# Antibody Fv variants against GldC

The target is the bacterial gliding motility protein GldC.

Target sequence: MSKEAEIKFLIKLDDKGVPGDIYWSASESGMDGYVPCDSLMISVWDRSEKNTMSVDLWTNRMQVGEMNAHFYFSLMKMADTYLRATGNQELSDMIRNFAGEFAKRFEEFASKNG

Starting Fv, numbered sequentially along each chain (H: heavy, L: light; target residues take no prefix): VH: QVQLQQSDAELVKPGASVKISCKASGYDFSSDPMHWAKQKPEQGLEWIGYIVPVFDITKYNEKFKGKATLTADKSSSTAYMQLNSLTSEDSAVYFCKRDPYDHWGQGTTLTVSS VL: DIQMTQSPASLSVSVGETVTITCRASENINGYLAWYQQKQGKSPQLLVYAANILKDGVPSRFSGSGSGTQYSLKINSLQSEDFGSYYCQHDYNFPWTFGGGTRLEIK

Here is the predicted structure of the unmutated complex.
């Protein structure tokens, strides 16, 4: 029998239709039940359209610094996933190097505007 | 040329605290996570936690919460690990390691002698 | 935490022999498995990551395989420089954990 894994999201909207709370659960994550989060970025490769479809949501609790960290970690994870999927270390390193530059530029930008 | 230079071996008494340093050179210290590991001959290797200097974000293995405190000084490109309330079980070699690259410090031997 | 069970704990073999070290995870780690070599008194050095990708500069006599919960490191035609300790490690989720290690000794 084939094995199944599930990823579920529960988005609770406020009176204005804005995400107030986001929860997620994954059967293979090692965690039981729903866990709260403040940002999600989902990208799926649609088989029929041969294109990426995206769902991006975040709560008003996300601060700019947290969003910066979230993007940094997301880029680092994309680099890791690319390496595991393709074996191409050179291109994976390009993404990781960009993540580092991205983080550095946010730090500089925050200093200048802060 | 990337180098992680750790502080010298330590001999300390039970109940004391120690601070082990890891000075980085040859890369942008602030942008990459720095991990710490513990190695005992009988028990092998264990990951302690990591710090992301640019965001001052730390994550600890639950086993080491309260035992270890990770900090970083971006201006000196140096990561630190403080170990508290030392016992003979803390006697080990401690390594710092840059994520995701295979760059390790040379190790710092800690001996806790009653 | 995900436990990594590594076997054998030690192995005595001759130069030129072929060795297989195995590692079992307590949960599916989806290929997030690395192999390290460590010489006495030195820091670990990465050999294989993502279960089967050889780090640049590592001799082709090393190979990694496996999926799910079962993984192996194979060393063909052992050379004298291959003796030392070997560790598997998962990086699927935090905390990362190591296997207990395999000490590879010359017969």
């Amino acid at each position: 029998m084939s094995k199944e894994a599930e990823i579920k999201f529960l988005i609770k909207l406020d009176d204005k239709g804005v995400p107030g709370d986001i929860y997620w659960s994954a059967s293979e994550s090692g965690m039981d039940g729903y866990v709260p989060c403040d940002s999600l970025m989902i990208s799926v490769w649609d088989r029929s359209e041969k294109n990426t479809m995206s769902v991006d949501l975040w709560t008003n609790r996300m601060q700019v610094g947290e969003m910066n960290a979230h993007f940094y970690f997301s880029l680092m994870k994309m680099a890791d996933t690319y390496l595991r999927a393709t074996g191409n270390q050179e291109l994976s390193d390009m993404i990781r190097n960009f993540a580092g530059e991205f983080a550095k530029r946010f730090e500089e930008f925050a200093s200048k505007n802060g | 040329q990337v180098q992680l230079q750790q502080s010298d071996a330590e001999l300390v008494k039970p109940g004391a605290s120690v601070k082990i340093s890891c000075k980085a050179s040859g890369y942008d210290f602030s942008s990459d996570p720095m991990h710490w590991a513990k190695q005992k001959p009988e028990q092998g290797l264990e990951w302690i936690g990591y710090i992301v200097p640019v965001f001052d974000i730390t994550k600890y293995n639950e086993k080491f919460k309260g035992k270890a405190t990770l900090t970083a000084d971006k201006s000196s490109s140096t990561a630190y690990m403080q170990l508290n309330s030392l016992t003979s079980e803390d006697s080990a070699v401690y390594f710092c390691k840059r994520d995701p690259y295979d760059h390790w410090g040379q190790g710092t031997t800690l001996t806790v002698s009653s | 935490d995900i436990q990594m069970t590594q076997s054998p704990a030690s192995l005595s073999v001759s130069v030129g022999e072929t060795v297989t070290i195995t590692c079992r995870a307590s949960e599916n780690i989806n290929g997030y498995l690395a192999w390290y070599q460590q010489k006495q008194g030195k820091s670990p050095q990465l050999l294989v990551y993502a279960a089967n990708i050889l780090k640049d500069g590592v001799p082709s006599r090393f190979s990694g395989s496996g999926s799910g919960t079962q993984y192996s490191l194979k060393i063909n035609s052992l050379q004298s420089e291959d003796f030392g300790s070997y560790y598997c490690q998962h990086d699927y989720n935090f905390p990362w954990t190591f296997g207990g290690g395999t000490r590879l000794e010359i017969k």

All structures and all gains or losses in binding described here are computed predictions, unconfirmed by measurement.

## H:S31V, H:D32Y and H:Y101W

Combining H:S31V, H:D32Y and H:Y101W gives a better predicted binder, which becomes the parent sequence. In CDR-H1, H:V31 gives up serine's hydrogen bond to the G100 backbone but lies against G100 and A103, and its own backbone still bonds to Y72. H:Y32 hydrogen-bonds to N97, where aspartate only grazed Y72.

In CDR-H3, H:W101 replaces a loosely engaged tyrosine, meeting L83, Q89 and D93 and hydrogen-bonding to D93. The larger side chains probably cover the target's helices more fully, though their contributions cannot be separated.

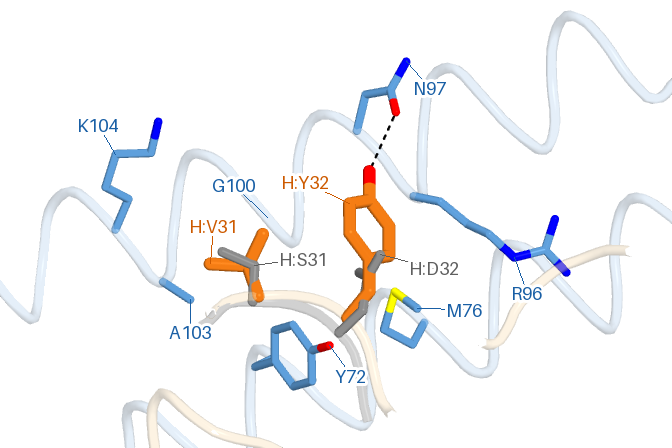
H:S31V and H:D32Y near Y72, N97, G100 and A103, with old side chains gray, new ones orange and target residues blue. The close-ups each come from a single predicted structure, whose polar contacts are dashed; the discussion ignores those that don't recur across predictions.

## L:I53F

L:I53F leaves predicted binding about the same and is not kept. In CDR-L2, isoleucine only skims L83, R84 and G87, while phenylalanine rests on T86 and G87. Contact at this helix end seems to add little, or may be offset by L:D91 now sitting near the like-charged D80.

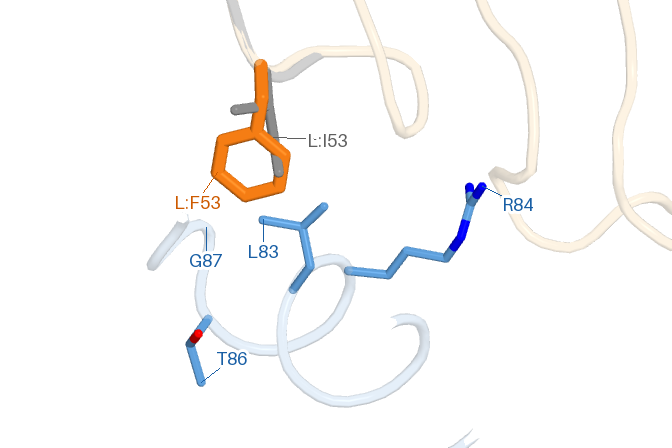
L:I53F beside L83, R84, T86 and G87.

## H:D28Y

The modelled interface improves with H:D28Y, and the change joins the parent sequence. Aspartate at this CDR-H1 position formed a salt bridge with K104. Tyrosine instead lies along K104 and hydrogen-bonds to E107, plausibly because its ring suits the lysine's hydrocarbon stem while its hydroxyl can reach the acid.

Nearby, H:S30 gains a hydrogen bond to E107, H:Y32 meets G100 and H:V54 meets F106. The gain comes despite losing the H:Y32 bond to N97, the H:W101 contact with Q89 and the L:D91 salt bridge to R84.

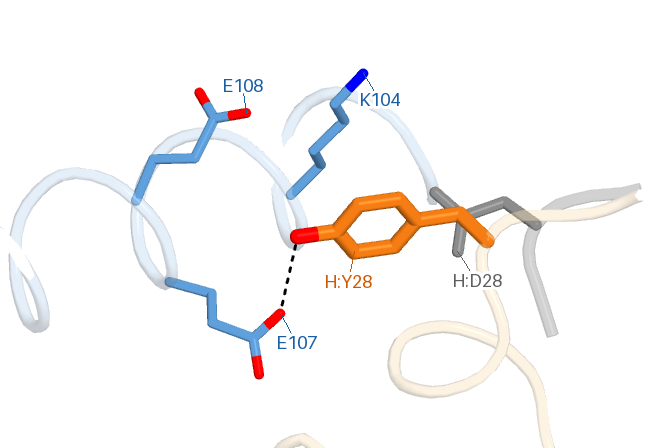
H:D28Y with K104, E107 and E108.

## H:V54R, L:Y32W and L:Y49I

Together, H:V54R, L:Y32W and L:Y49I are expected to hurt badly, so the parent stays. In the parent, H:V54 sits against F106 and E107, L:Y32 hydrogen-bonds to K77 and R84, and L:Y49 touches L83. The variant cannot be placed reliably, so its contacts are unknown. Crowding by arginine and loss of the L:Y32 hydroxyl are possible causes.

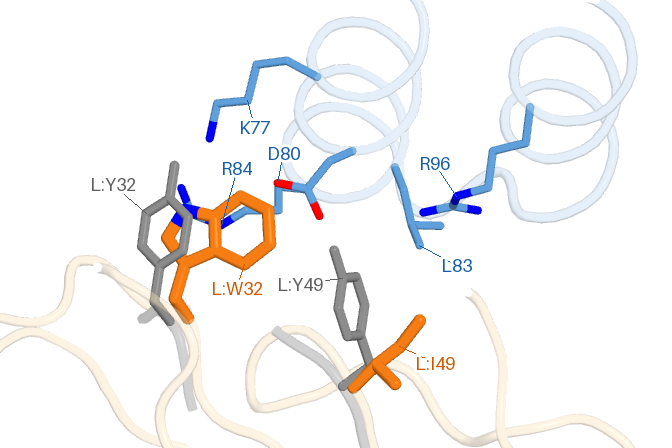
L:Y32W and L:Y49I laid onto the parent's pose, near K77, D80, L83 and R84.

## H:V52T and L:Y49R

H:V52T with L:Y49R makes no appreciable predicted difference and is set aside. Threonine in CDR-H2 loses most of valine's contact with F73. The framework arginine keeps tyrosine's contact with L83 and adds a salt bridge to D93, but also approaches the positive R96. Gains and costs may cancel.

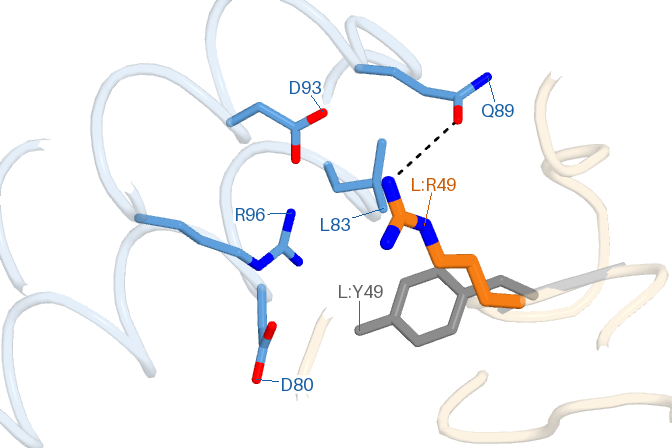
L:Y49R among L83, Q89, D93 and R96.

## H:Y28T, H:V31S and L:Y32E

The variant carrying H:Y28T, H:V31S and L:Y32E is a poorer predicted binder and is dropped. H:T28 still touches K104 but lacks the bond to E107. H:S31 recovers its hydrogen bond to the G100 backbone while losing valine's contacts with A103 and K104. L:E32 turns tyrosine's hydrogen bonds to K77 and R84 into salt bridges. One reading is that exposed charge pairs cannot repay the thinner CDR-H1 contact.

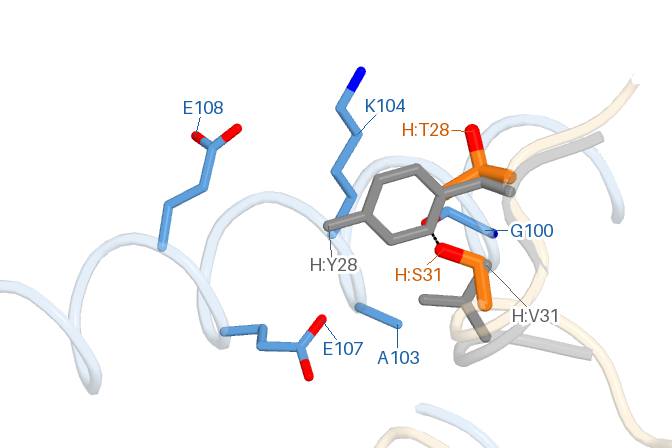
H:V31S and H:Y28T beside G100, A103, K104 and E107.

## H:Y28T, H:W101Y and L:I53F

With H:Y28T, H:W101Y and L:I53F, the modelled interface deteriorates, and the parent is retained. Neither H:T28 nor H:Y101 holds a stable contact, whereas H:Y28 engaged K104 and E107, and H:W101 engaged D93, R96 and N97. L:F53 trades L83 for T86 and G87. Since L:I53F alone was neutral in an earlier parent, the heavy-chain changes are the likelier cause.

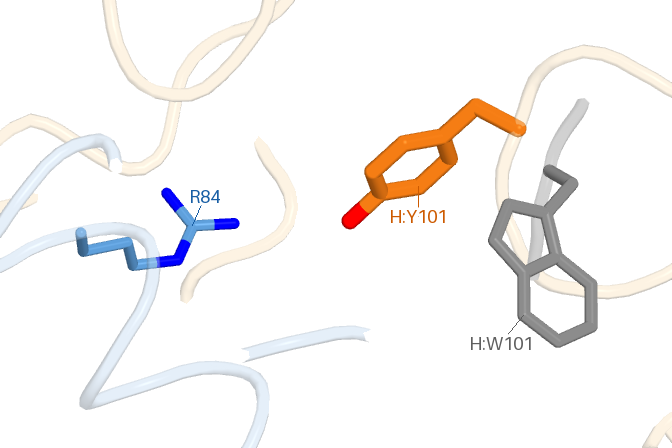
H:W101Y with R84, the parent binder laid onto the variant's pose.

## H:V31L and H:Y32F

Pairing H:V31L with H:Y32F yields a much poorer predicted binder, and neither is kept. The parent's H:V31 fits against G100, A103 and K104, with H:Y32 against M76 and G100. No dependable arrangement emerges for the variant. Leucine may be too long for so close an approach to the helix, or the tyrosine hydroxyl may matter.

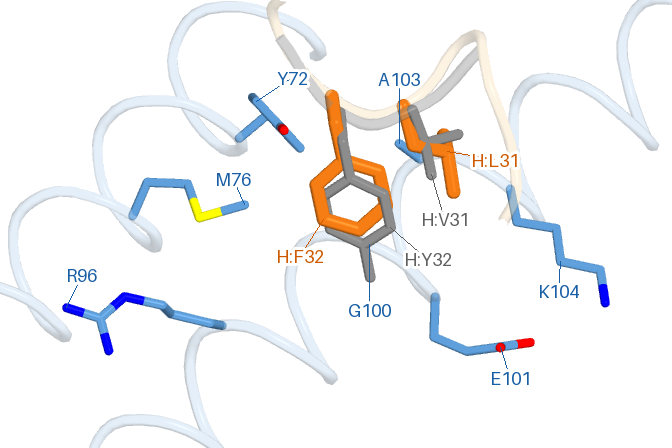
H:V31L and H:Y32F laid onto the parent's pose, near M76, G100, A103 and K104.

## L:G31A and L:L54M

L:G31A and L:L54M are expected neither to help nor to hurt, and the parent stands. L:A31 makes a backbone hydrogen bond to R84, which glycine hardly reached, and L:D91 regains its salt bridge there. However, L:N30 loses its own backbone bond to R84, suggesting that the arginine merely exchanges partners. L:M54 makes no lasting contact, where leucine brushed Q89.

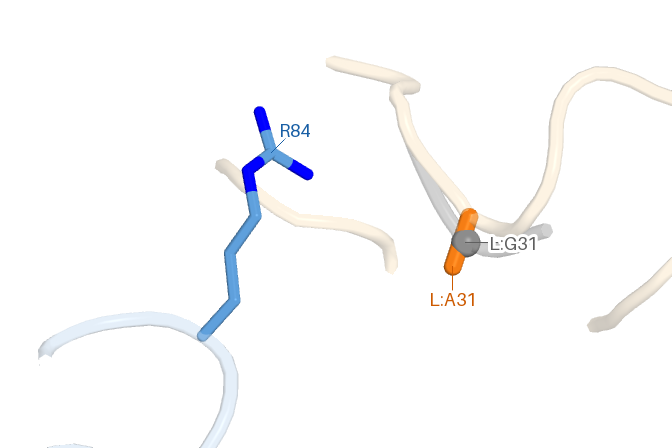
L:G31A next to R84.

## H:S30E and H:Y32F

The modelled interface deteriorates sharply under H:S30E and H:Y32F, which are discarded. H:E30 loses serine's hydrogen bond to E107, and repulsion between the acids may keep it away. H:F32 gives up tyrosine's fit against M76 and G100 and only grazes Y72, R96 and N97. H:Y28 also loses its bond to E107, and H:V54 leaves F106. New contacts around L83, R84 and Q89 apparently do not compensate.

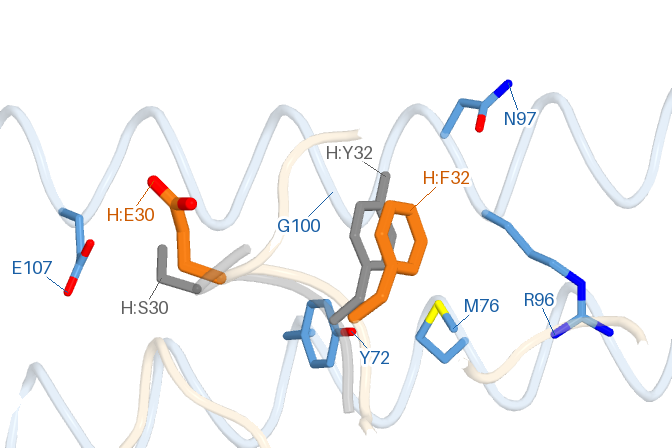
H:Y32F and H:S30E with Y72, M76, G100 and E107.

## H:P33R, H:V54K and H:P100V

H:P33R, H:V54K and H:P100V make a far poorer predicted binder and are not carried forward. In the parent, H:P33 is at the edge of Y72, H:V54 meets F106 and E107, and H:P100 rests on R96. The variant's placement is too uncertain to assign contacts. Long charged side chains may fit poorly near the target's aromatics, and replacing prolines could reshape the loops.

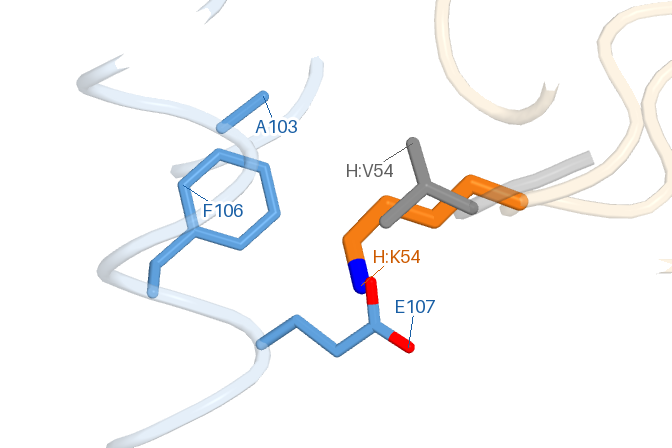
H:V54K near A103, F106 and E107.

## H:S30N, H:W101L and L:Y32R

The combination of H:S30N, H:W101L and L:Y32R is expected to hurt and is dropped. H:N30 preserves the hydrogen bond to E107. H:L101 only brushes Q89, lacking the broad ring and hydrogen-bond donor that tryptophan offered around D93, R96 and N97. L:R32 forms a salt bridge with D80, but loses tyrosine's hydrogen bonds and brings positive charge beside R84. Either of these last two changes could explain the decline.

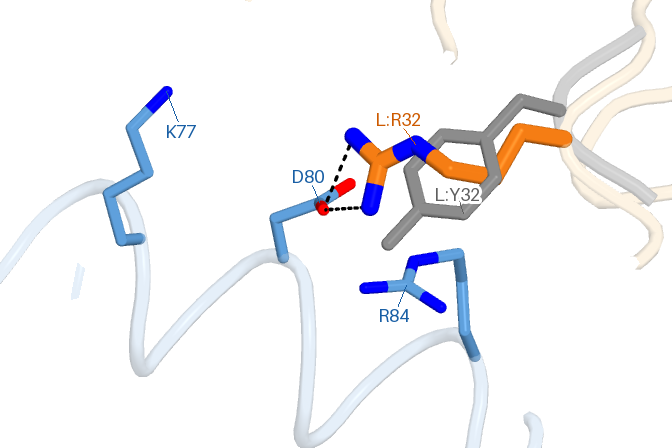
L:Y32R among K77, D80 and R84.

## H:P100A and L:Y49H

Predicted binding holds level with H:P100A and L:Y49H, so the parent is unchanged. Alanine still meets R96 and histidine still meets L83, suggesting that both positions accept these smaller residues. L:I53 and the L:L54 backbone pick up Q89, while H:W101 loses its close fit against D93.

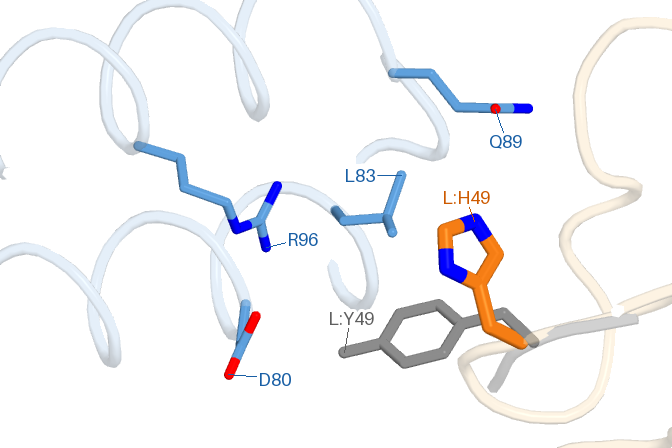
L:Y49H with D80, L83, Q89 and R96.

## H:Y28K, H:S30T and L:Y32K

A poorer predicted binder results from H:Y28K, H:S30T and L:Y32K, and none is kept. H:K28 stays against K104 and replaces tyrosine's hydrogen bond to E107 with a salt bridge, while H:T30 bonds to E107 as serine did. L:K32 loses the hydrogen bonds to K77 and R84 and sits near the like-charged K77. That is the most visible cost, although it is not tested alone.

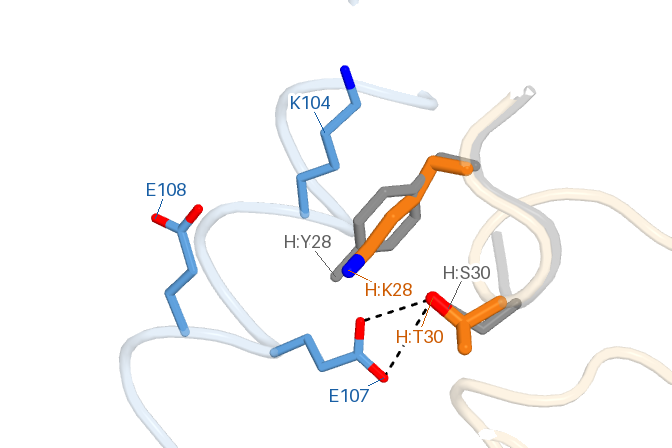
H:Y28K and H:S30T beside K104, E107 and E108.

## H:V52L and L:G31K

H:V52L and L:G31K are expected to help, and both enter the parent sequence. H:L52 reaches Y72 as well as F73, where valine met only F73, so the longer aliphatic side chain probably fills this aromatic patch better. L:K31, like glycine, scarcely meets R84, and its contacts explain no benefit. Elsewhere, H:V54 gains A103, L:Y49 gains Q89 and L:A50 gains L83. Either change could contribute to that closer fit.

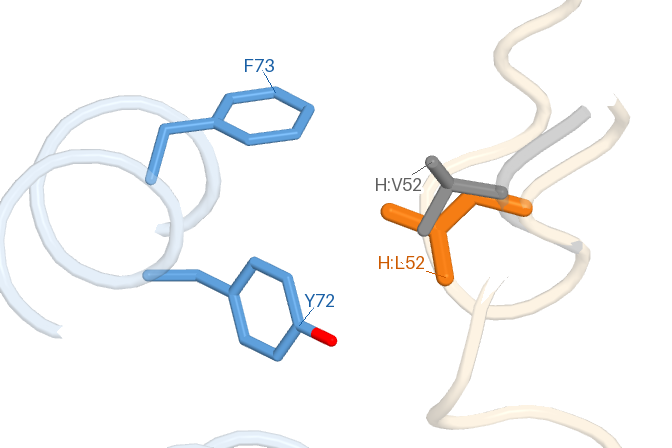
H:V52L against Y72 and F73.

## H:Y28M, H:Y32F and H:F55I

After H:Y28M, H:Y32F and H:F55I, the modelled interface deteriorates severely, and the variant is discarded. The parent's H:F55 nestles among N68, A69, Y72, A103 and F106, while H:Y28 bonds to E107 and H:Y32 covers M76 and G100. The variant has no trustworthy bound model. Losing the H:F55 ring could leave a gap, and both tyrosine hydroxyls disappear as well.

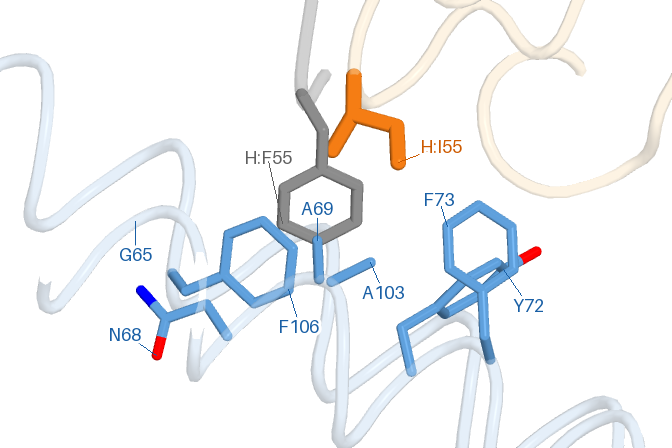
H:F55I among N68, A69, Y72, A103 and F106.

## H:D99F, L:I53F and L:Y92F

H:D99F, L:I53F and L:Y92F give a comparable predicted binder and are not adopted. H:F99 just reaches M76, where aspartate had no stable contact, and neither L:Y92 nor L:F92 engages the target steadily. L:F53 meets R84, T86 and G87 in place of isoleucine's L83 and G87. Meanwhile H:W101 loses N97 and L:A50 loses L83, so the added rings seem mainly to redistribute contact.

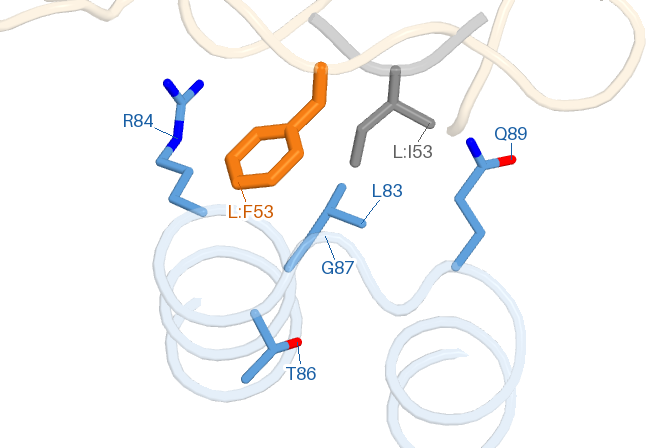
L:I53F near L83, R84, T86, G87 and Q89.

## H:S30T, H:Y50R and L:N30D

As a set, H:S30T, H:Y50R and L:N30D are expected to hurt, and the parent is retained. H:T30 keeps the bond to E107, and H:R50 is as marginal to F73 as tyrosine was. L:D30 exchanges a backbone hydrogen bond to R84 for a salt bridge. These contacts do not explain the decline.

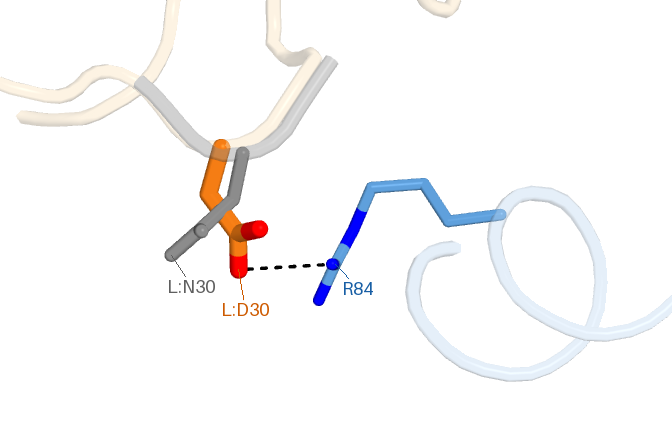
L:N30D next to R84.

## The resulting design

The best design carries H:D28Y, H:S31V, H:D32Y, H:V52L, H:Y101W and L:G31K. It is a far better predicted binder than the starting Fv, and its interface is modelled with moderate confidence.

Final sequence: VH: QVQLQQSDAELVKPGASVKISCKASGYYFSVYPMHWAKQKPEQGLEWIGYILPVFDITKYNEKFKGKATLTADKSSSTAYMQLNSLTSEDSAVYFCKRDPWDHWGQGTTLTVSS VL: DIQMTQSPASLSVSVGETVTITCRASENINKYLAWYQQKQGKSPQLLVYAANILKDGVPSRFSGSGSGTQYSLKINSLQSEDFGSYYCQHDYNFPWTFGGGTRLEIK

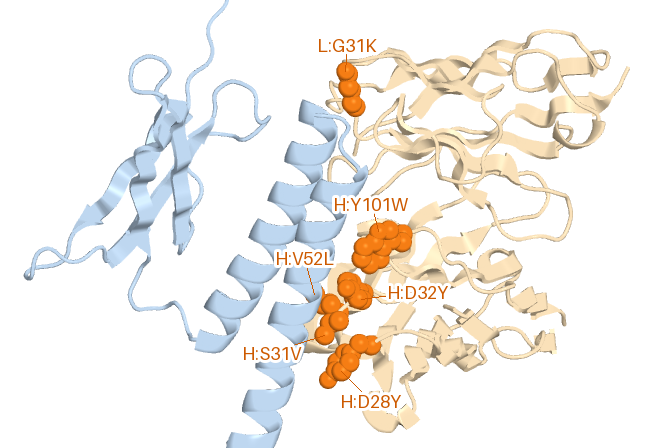
The whole final complex, with GldC pale blue, the Fv pale orange and side chains that differ from the start as orange spheres.

## What the predictions favor against GldC

The predictions favor aromatic and aliphatic heavy-chain residues fitted closely to the target's helices. In CDR-H1, that means tyrosine at H:28 for K104 and E107, the only gain traced to a single change. It also means a small hydrogen-bonding residue at H:30 for E107, valine at H:31 over G100 and A103, and tyrosine at H:32 against M76 and G100.

In CDR-H2, the nonpolar H:L52, H:V54, H:F55 and H:I57 cover the patch around Y72, F73, A103 and F106, and framework H:K74 pairs with E107. Tryptophan at H:101 supplies both a broad ring and a hydrogen bond to D93. On the light chain, tyrosine at L:32 suits the mixed charges of K77, D80 and R84, while L:49 and L:53, near L83, tolerate some variety.

The models disfavor replacing L:Y32, shrinking H:W101, placing a long positive side chain at H:54, and making H:Y32F. Every variant with one of these is a poorer predicted binder, though each also carries other changes. A new salt bridge is likewise no assurance of progress: none of the variants that gain one is predicted to bind better.